The target is the nucleoid-associated protein FBFL15_1705 from Flavobacterium branchiophilum; the binder is a nanobody, numbered here sequentially along the chain.

Target sequence: MDLMGMMGKLRDTQQKMEDTKKRLDQVLIDQKSSDGFLKVSVTANGSINSLTIAEALMEDKDQLEDYLILTINKALAEAKKVNQAEMDAVTKIDMPMMPGMEDLFK

Starting nanobody, the first parent: QVQLQESGGGLVQAGGSLRLSCTVSGRTFSIKYMGWFRQAAGKGREFVAAMSWNGETTYHTDSVKGRFTISKDSAKNTMYLQMNSLKPEDTAVYYCAHANRLLGLVQQSGILNWGQGTQVTVSS

The two are predicted to dock like this:
């Protein structure tokens, strides 16, 4: 077991995590209200990409605000799930286990 | 005042269907949003579906997607919840409620009145 090889693998895993974070800016999560009047697209890093609002929602400010809050929060929650799953996959697959390290990851 | 009364609960086999009713009485002209909630034993009430009372909007939680449909009969001042493909995890007391804002209904931050509840039990 080469200690320098393990340190290299740890650095590689850290770089892959950073690369994955950058890639997740290109991963889009689309959500819409049940009736389709509001559509939202967000990145897997939680940035809003686009909004599409039907004319029917433009007539009632309170209703529009409520649709926005509900639909955007749902999209951001899904983005968080995707982000976490992608980051966890990188950590679990590419991180070598040194003897004794198992307890650090419990 | 607005008063809400649920009916239509009962015992049903898994895979079955049931239609709940919520009859609205009192100052019905003041109702803006109506919704269905459920409470399983030992848990808090959870949102199921909502609709605008005098408009065309509806909103459903994902857990009932494709299985439950909210509707109304304005002439009878009655809201319905059609429940299909019922599962044991749908077992709960079902409540109707109303609020002035959709968000206040969904997040339970502005519920004005609750109904008394109707028990739905889904057996295997």
């Amino acid at each position: 077991m080469d200690l320098m090889g393990m340190m290299g693998k740890l650095r590689d895993t850290q770089q892959k995590m950073e690369d994955t974070k950058k890639r997740l800016d290109q991963v889009l999560i689309d959500q819409k209200s049940s009736d389709g009047f509001l559509k939202v697209s967000v990145t897997a890093n939680g940035s809003i990409n686009s909004l599409t609002i039907a004319e029917a929602l433009m007539e009632d400010k309170d209703q529009l605000e409520d649709y926005l809050i509900l639909t955007i929060n749902k999209a951001l929650a899904e983005a968080k799930k995707v982000n976490q799953a992608e980051m966890d996959a990188v950590t679990k697959i590419d991180m070598p286990m040194m003897p004794g390290m198992e307890d650090l990851f419990k | 005042q607005v008063q809400l009364q649920e009916s239509g609960g009962g015992l049903v086999q898994a895979g079955g269907s049931l239609r709940l009713s919520c009859t609205v009485s009192g100052r019905t002209f003041s109702i803006k949003y109506m919704g269905w909630f459920r409470q399983a034993a030992g848990k808090g009430r959870e949102f199921v579906a909502a609709m605008s009372w005098n408009g065309e909007t509806t909103y459903h939680t994902d857990s009932v997607k494709g299985r439950f449909t909210i509707s109304k009969d304005s002439a009878k001042n009655t809201m319905y919840l059609q429940m299909n493909s019922l599962k044991p995890e749908d077992t709960a007391v079902y409540y109707c409620a109303h609020a002035n804002r959709l968000l206040g209904l969904v997040q339970q931050s502005g519920i004005l009145n609750w109904g008394q509840g109707t028990q739905v039990t889904v057996s295997s």

Everything below is computed, not measured: the structures are modelled, and each statement about binding is a prediction based on how a model rates the interface.

## Y59K

The first design replaces Tyr59, in CDR2 of the binder, with lysine. In the parent, the tyrosine ring packs against Leu70 on a target helix. The change is predicted to impair binding severely, and the parent stays as it was. The model no longer places the nanobody on the target with any confidence, so there are no new contacts to read. A likely reason is that lysine brings a positive charge to a spot where an aromatic ring had met a greasy leucine.

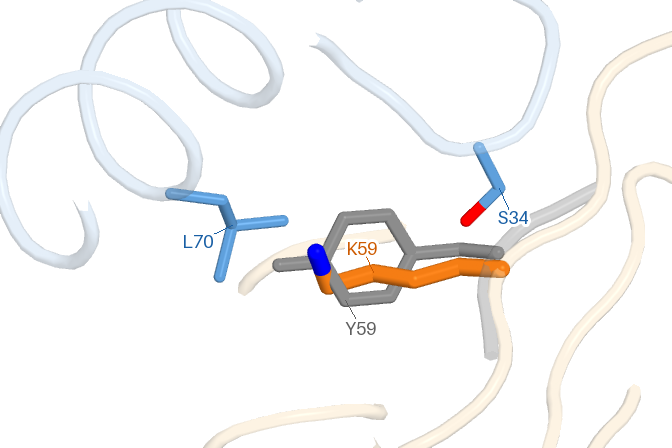
Y59K laid onto the parent's pose, with the old side chain in gray, the new one in orange, and the target's Ser34 and Leu70 in blue. Each close-up shows one of several predicted models, with close polar atoms joined by dashes; some don't hold up in repeat predictions, and the text doesn't count them.

## R101H

This design changes Arg101, in CDR3. Its side chain packs on the target's Asp62 and Asp66 and forms salt bridges with Asp62, Glu65 and Asp66, three acidic residues on a helix. With histidine there instead, binding is predicted to be much weaker, and the change is dropped. Again the model offers no reliable placement. Histidine is shorter than arginine and mostly uncharged at neutral pH, so it probably cannot satisfy this acidic cluster.

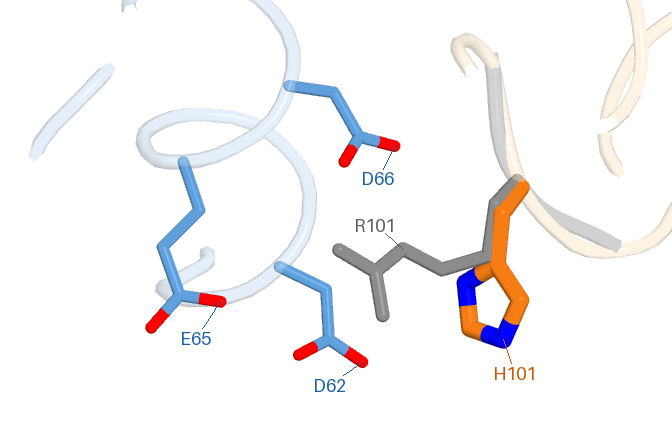
R101H laid onto the parent's pose, with the target's Asp62, Glu65 and Asp66.

## T57F

Thr57 lies in CDR2, where it packs on the target's Phe37, Gln63 and Tyr67 and hydrogen-bonds to Gln63. Replacing it with phenylalanine is predicted to improve binding, and the design becomes the new parent. Phe57 gives up the hydrogen bond but keeps all three packing partners and adds Ala56 and Leu57. The larger aromatic side chain probably gains more from this mostly hydrophobic patch than the lost hydrogen bond costs.

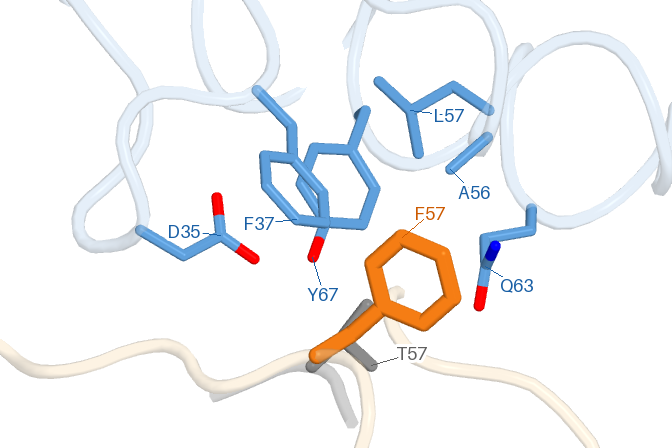
T57F, with the target's Asp35, Phe37, Ala56, Leu57, Gln63 and Tyr67.

## T58Y

The next CDR2 residue, Thr58, contributes only a hydrogen bond from its backbone to the target's Asp35, in a loop. The change to tyrosine is predicted to improve binding, and it is carried forward. Tyr58 keeps the backbone hydrogen bond, while its side chain now packs on Ser34 and Asp35. The benefit may come from a bulkier, less polar side chain than threonine at this edge of the interface.

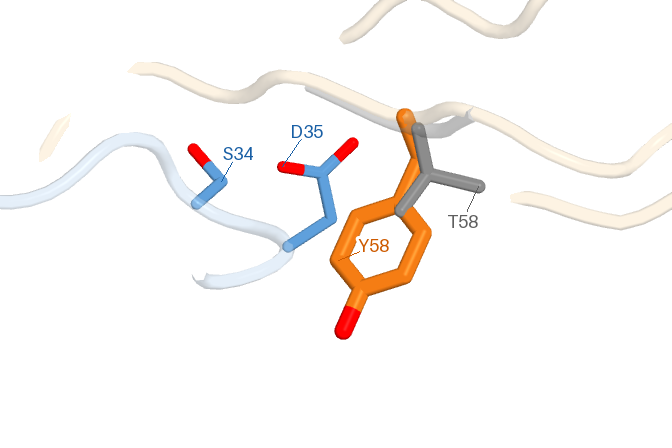
T58Y, with the target's Ser34 and Asp35.

## Y59W

Position 59 is varied again, this time from tyrosine to tryptophan. In the current parent, Tyr59 packs on the target's Ser33 and Leu70. The design is predicted to improve binding and becomes the parent. Trp59 holds both contacts and also reaches Tyr67. A larger aromatic surface seems to suit this site, which is consistent with the poor prediction for lysine here.

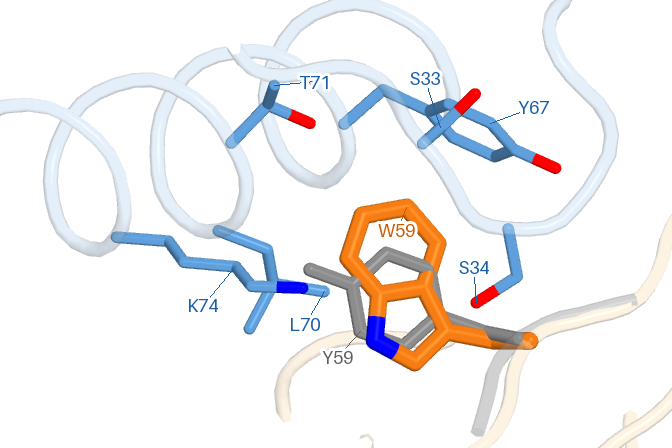
Y59W, with the target's Ser33, Ser34, Tyr67, Leu70, Thr71 and Lys74.

## F57T

This design returns position 57 to threonine, now beside Tyr58 and Trp59. The parent's Phe57 packs on Phe37, Ala56, Leu57, Gln63 and Tyr67 of the target. The change is predicted to impair binding, so phenylalanine stays. Thr57 recovers the hydrogen bond to Gln63 and still packs on Phe37, Gln63 and Tyr67, but it loses Ala56 and Leu57. As before, the lost hydrophobic contact appears to outweigh the regained hydrogen bond.

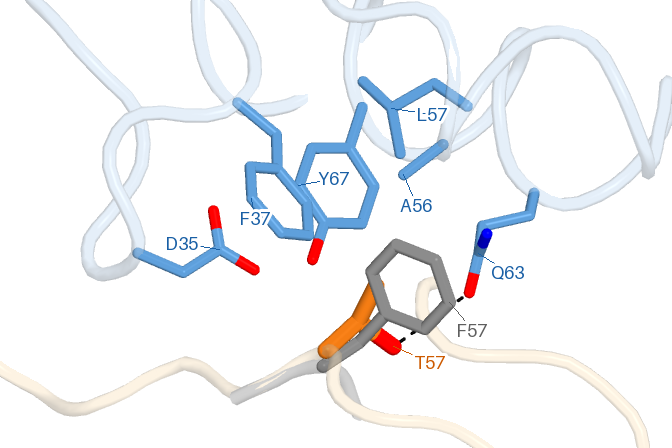
F57T, with the target's Asp35, Phe37, Ala56, Leu57, Gln63 and Tyr67.

## F57L + L103M

Two changes are made together. Phe57 has the five packing partners just described. Leu103, in CDR3, packs on the target's Asp66, Ile69 and Leu70, and its backbone hydrogen-bonds to Asp66. The pair is predicted to impair binding badly, and the parent is kept. Met103 retains every contact of the leucine, whereas Leu57 touches only Asp35 and Tyr67. The nanobody also shifts on the target: Tyr58 loses its contacts with Asp35, and the backbones of Glu56 and Tyr58 now bond to Ser34. Trp59 trades Tyr67 for Lys74. The contacts point towards position 57, but this design cannot separate the two changes.

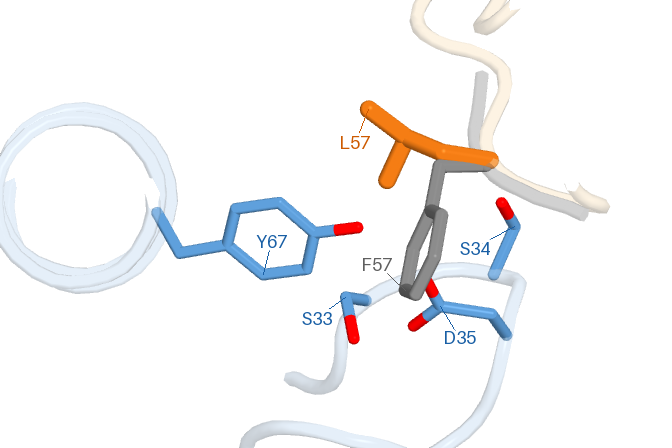
F57L, with the old binder laid onto the new pose and the target's Ser33, Ser34, Asp35 and Tyr67.

## F57W

Here Phe57 alone is replaced, by tryptophan. The design is predicted to impair binding strongly and is not carried forward. Trp57 still packs on Phe37, Ala56, Leu57 and Gln63, but not on Tyr67, and the backbone hydrogen bond from Tyr58 to Asp35 disappears. Tryptophan may simply be too large for a space that phenylalanine fills well. The listed losses are modest, however, and do not fully account for so large a drop.

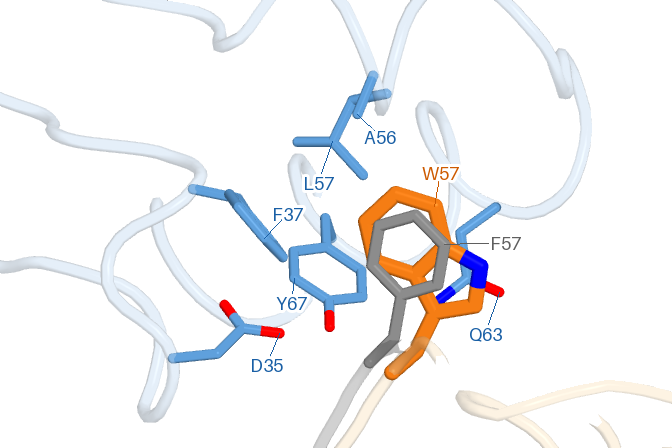
F57W, with the target's Asp35, Phe37, Ala56, Leu57, Gln63 and Tyr67.

## Y58K + L102Y

This design pairs a CDR2 change with one in CDR3. Tyr58 packs on the target's Ser34 and Asp35 and makes its backbone hydrogen bond to Asp35. Leu102 packs on Tyr67 and Leu70, with a backbone hydrogen bond to Asp66. Together the changes are predicted to impair binding greatly, and the parent remains. No trustworthy arrangement of the complex emerges, so the contacts cannot show whether the lysine, the tyrosine or the combination is responsible.

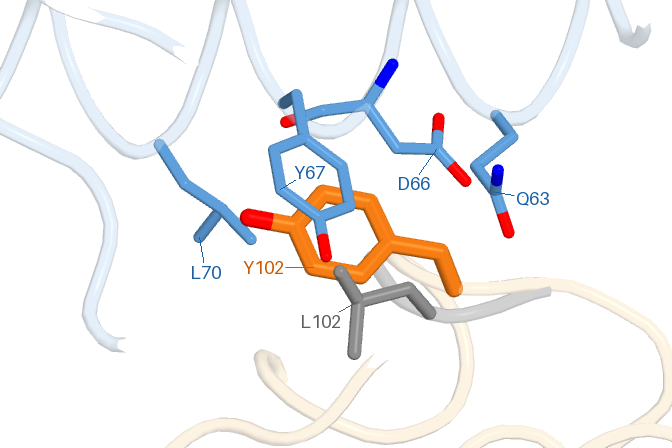
L102Y laid onto the parent's pose, with the target's Gln63, Asp66, Tyr67 and Leu70.

## R101L

Arg101 is tested again, now as leucine. The parent's arginine still packs on Asp62 and Asp66 and forms salt bridges with Asp62, Glu65 and Asp66. Leucine is predicted to impair binding by a wide margin, and arginine is retained. The model cannot settle on a pose. Leucine offers bulk but no charge, so it leaves the three acidic residues without a partner; together with the histidine design, this suggests that the positive charge matters here.

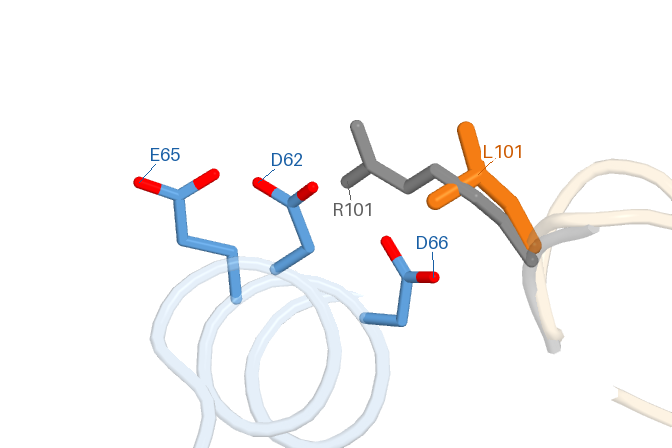
R101L laid onto the parent's pose, with the target's Asp62, Glu65 and Asp66.

## L102D

Leu102 is now changed on its own, to aspartate. The leucine side chain packs on the target's Tyr67 and Leu70, while the backbone hydrogen-bonds to Asp66. The design is predicted to bind far less well than the parent, which stands. The binding mode is lost from the model's confident predictions. A charged, strongly polar group is a poor substitute for leucine against Tyr67 and Leu70.

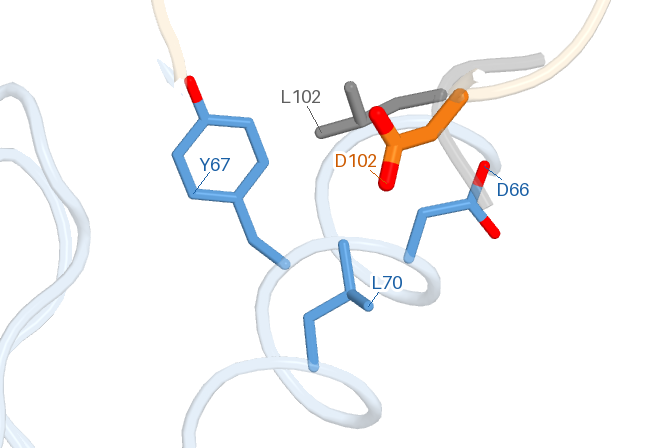
L102D laid onto the parent's pose, with the target's Asp66, Tyr67 and Leu70.

## L102N

Asparagine at the same position is close to aspartate in size but carries no charge. It replaces the same leucine contacts with Tyr67 and Leu70 and the same backbone bond to Asp66. Binding is again predicted to suffer heavily, and Leu102 stays. Here too the model finds no dependable pose. Since the uncharged side chain fares badly as well, polarity alone may be enough to upset this hydrophobic contact.

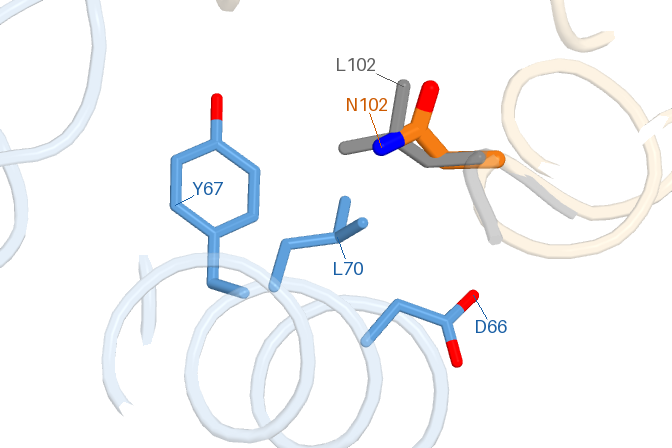
L102N laid onto the parent's pose, with the target's Asp66, Tyr67 and Leu70.

## Y58L

Tyr58, which packs on Ser34 and Asp35 and bonds to Asp35 through its backbone, becomes leucine. Predicted binding is about the same, so the parent is not replaced. Leu58 keeps the backbone hydrogen bond but loses the side-chain packing on both target residues. That packing therefore seems dispensable; a fairly large, nonpolar side chain may be all this position needs.

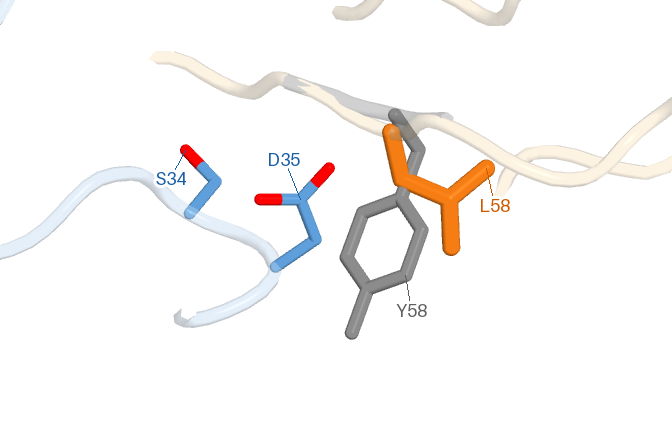
Y58L, with the target's Ser34 and Asp35.

## F57V

Valine now takes the place of Phe57 and its contacts with Phe37, Ala56, Leu57, Gln63 and Tyr67. The design is predicted to impair binding, and the parent is unchanged. Val57 touches only Tyr67. Around it, Tyr33 loses a hydrogen bond to Gln63, and Tyr58 exchanges its contacts with Asp35 for a backbone hydrogen bond to Ser34, while Trp59 gains packing on Lys74. Valine is hydrophobic but probably too small to cover the patch.

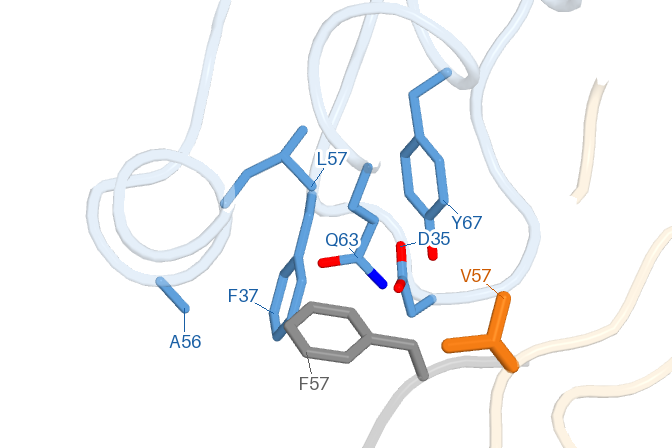
F57V, with the target's Asp35, Phe37, Ala56, Leu57, Gln63 and Tyr67.

## L103K

This design puts lysine at position 103, where leucine packs on the target's Asp66, Ile69 and Leu70 and its backbone bonds to Asp66. The change is predicted to impair binding severely and is rejected. No confident complex is produced. Although Asp66 is acidic, a charged side chain is likely to be unfavorable beside Ile69 and Leu70.

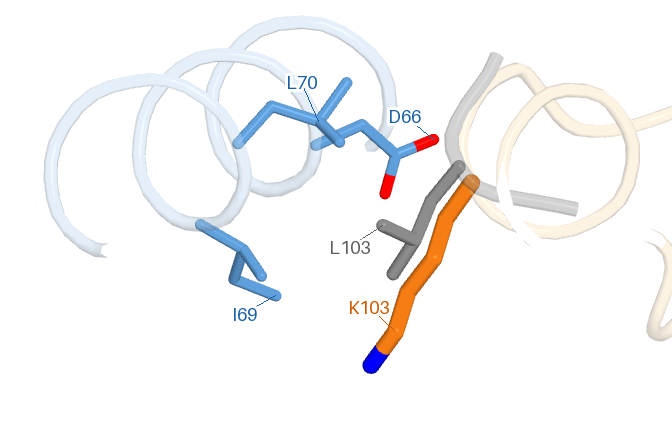
L103K laid onto the parent's pose, with the target's Asp66, Ile69 and Leu70.

## S52K + E56P

Two CDR2 residues change at once. Ser52 has no lasting contact with the target, and Glu56 only grazes Phe37 and Ala56. The design is predicted to improve binding and becomes the parent. Lys52 forms a salt bridge with the target's Asp60, and it hydrogen-bonds to and packs on Gln63. Pro56 packs on Phe37. Tyr33 loses its hydrogen bond to Gln63. The new opposite-charge pairing offers a plausible reason, but the share owed to each change is unknown.

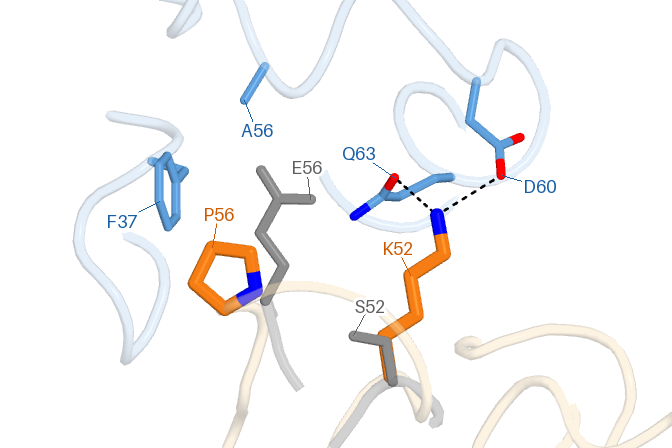
S52K + E56P, with the target's Phe37, Ala56, Asp60 and Gln63.

## L102M

Leu102, still packed on Tyr67 and Leu70 with its backbone bonded to Asp66, is changed to methionine. Binding is predicted to be essentially unchanged, and the parent is kept. Met102 preserves the backbone bond and the contact with Tyr67 but not the one with Leu70. Elsewhere, Tyr33 regains a hydrogen bond to Gln63, and the Arg101 side chain adds one to the backbone of Asp62. Another nonpolar side chain of similar size appears to be tolerated, unlike aspartate or asparagine.

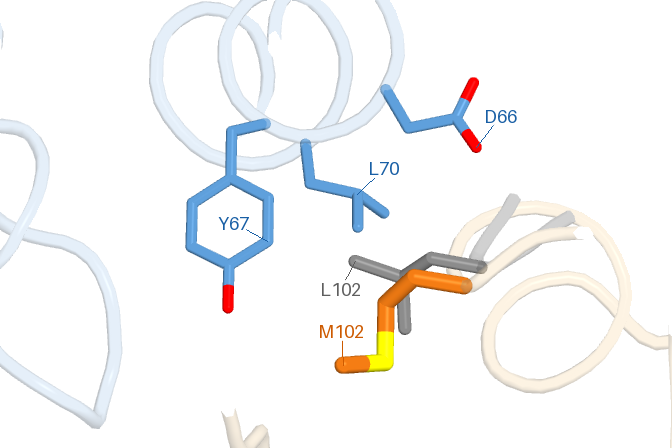
L102M, with the target's Asp66, Tyr67 and Leu70.

## L103I

Isoleucine replaces Leu103, whose partners are Asp66, Ile69 and Leu70. The prediction is a near tie with the parent, which therefore stays. Ile103 reproduces every contact, including the backbone hydrogen bond to Asp66. The two side chains are equal in size and similarly hydrophobic, which probably explains the match.

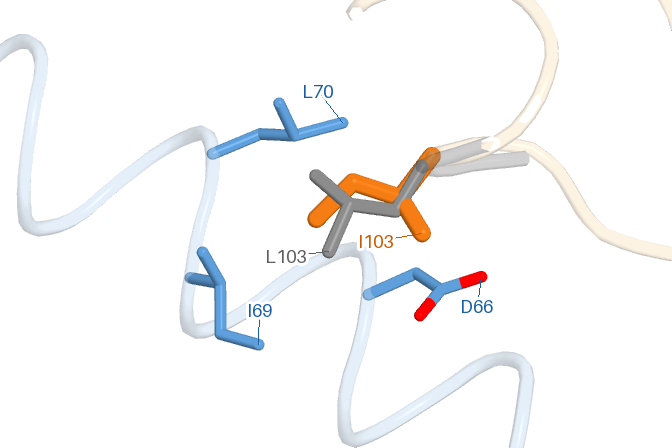
L103I, with the target's Asp66, Ile69 and Leu70.

## Y33K

Tyr33, in CDR1, makes only slight contact with the target's Asp60 and Gln63 in the current parent. Changing it to lysine is predicted to make little difference to binding, and it is not carried forward. Lys33 hydrogen-bonds to Gln63, but Lys52 loses both its hydrogen bond to that residue and its packing on it. The backbone of Tyr58 gains a bond to Tyr67, and Leu102 packs on Asp66. The new lysine seems largely to take over a partner that Lys52 already had.

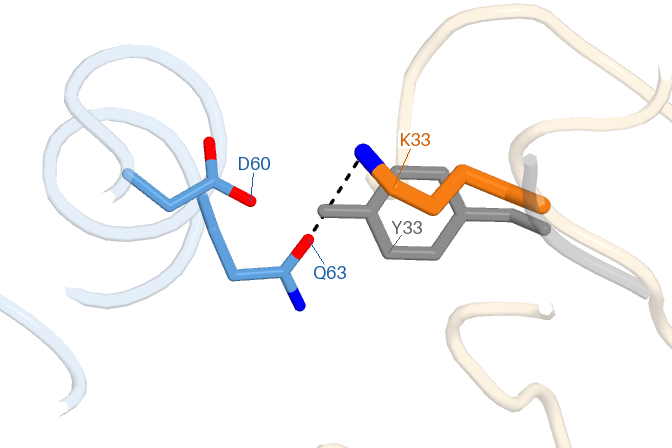
Y33K, with the target's Asp60 and Gln63.

## What this target wants from a binder

The best design overall is the parent set by S52K + E56P, which also carries T57F, T58Y and Y59W. It is predicted to bind far better than the starting nanobody, though confidence in its modelled interface is only moderate.

Final nanobody: QVQLQESGGGLVQAGGSLRLSCTVSGRTFSIKYMGWFRQAAGKGREFVAAMKWNGPFYWHTDSVKGRFTISKDSAKNTMYLQMNSLKPEDTAVYYCAHANRLLGLVQQSGILNWGQGTQVTVSS

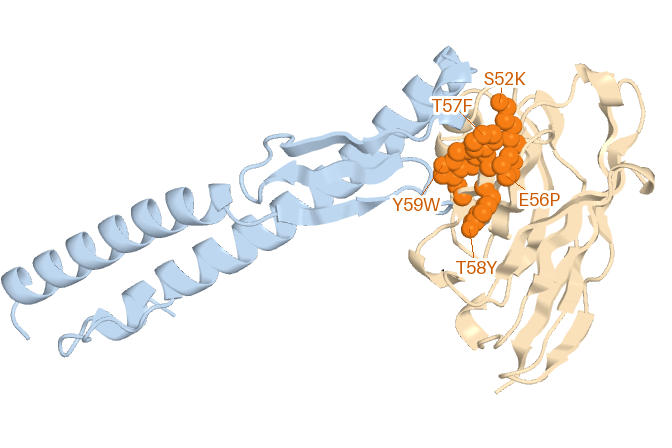
The whole final complex, with the target in pale blue, the binder in pale orange, and the side chains that differ from the start as orange spheres.

The predictions favor a binder that combines hydrophobic packing with well-placed positive charge. Position 57 wants phenylalanine, over Phe37, Ala56, Leu57, Gln63 and Tyr67: threonine and valine cover less, and tryptophan does much worse. Position 59 favors a large aromatic, tryptophan over tyrosine, and not lysine. Position 58 accepts tyrosine or leucine about equally.

In CDR3, Arg101 should stay, facing Asp62, Glu65 and Asp66; neither histidine nor leucine replaces it. Positions 102 and 103 need nonpolar side chains against the helix around Tyr67, Ile69 and Leu70. Leucine or methionine serves at 102, and leucine or isoleucine at 103. Aspartate and asparagine at 102, and lysine at 103, are best avoided.

Lysine at 52, facing Asp60, and proline at 56, against Phe37, are favored as a pair; their separate worth is untested. So are the separate effects of Y58K and L102Y, and of F57L and L103M. Position 33 appears permissive, with tyrosine and lysine nearly equal. His60, Asp62 and Val106 of the binder also touch the target in the final model, but none was varied, so their importance remains open.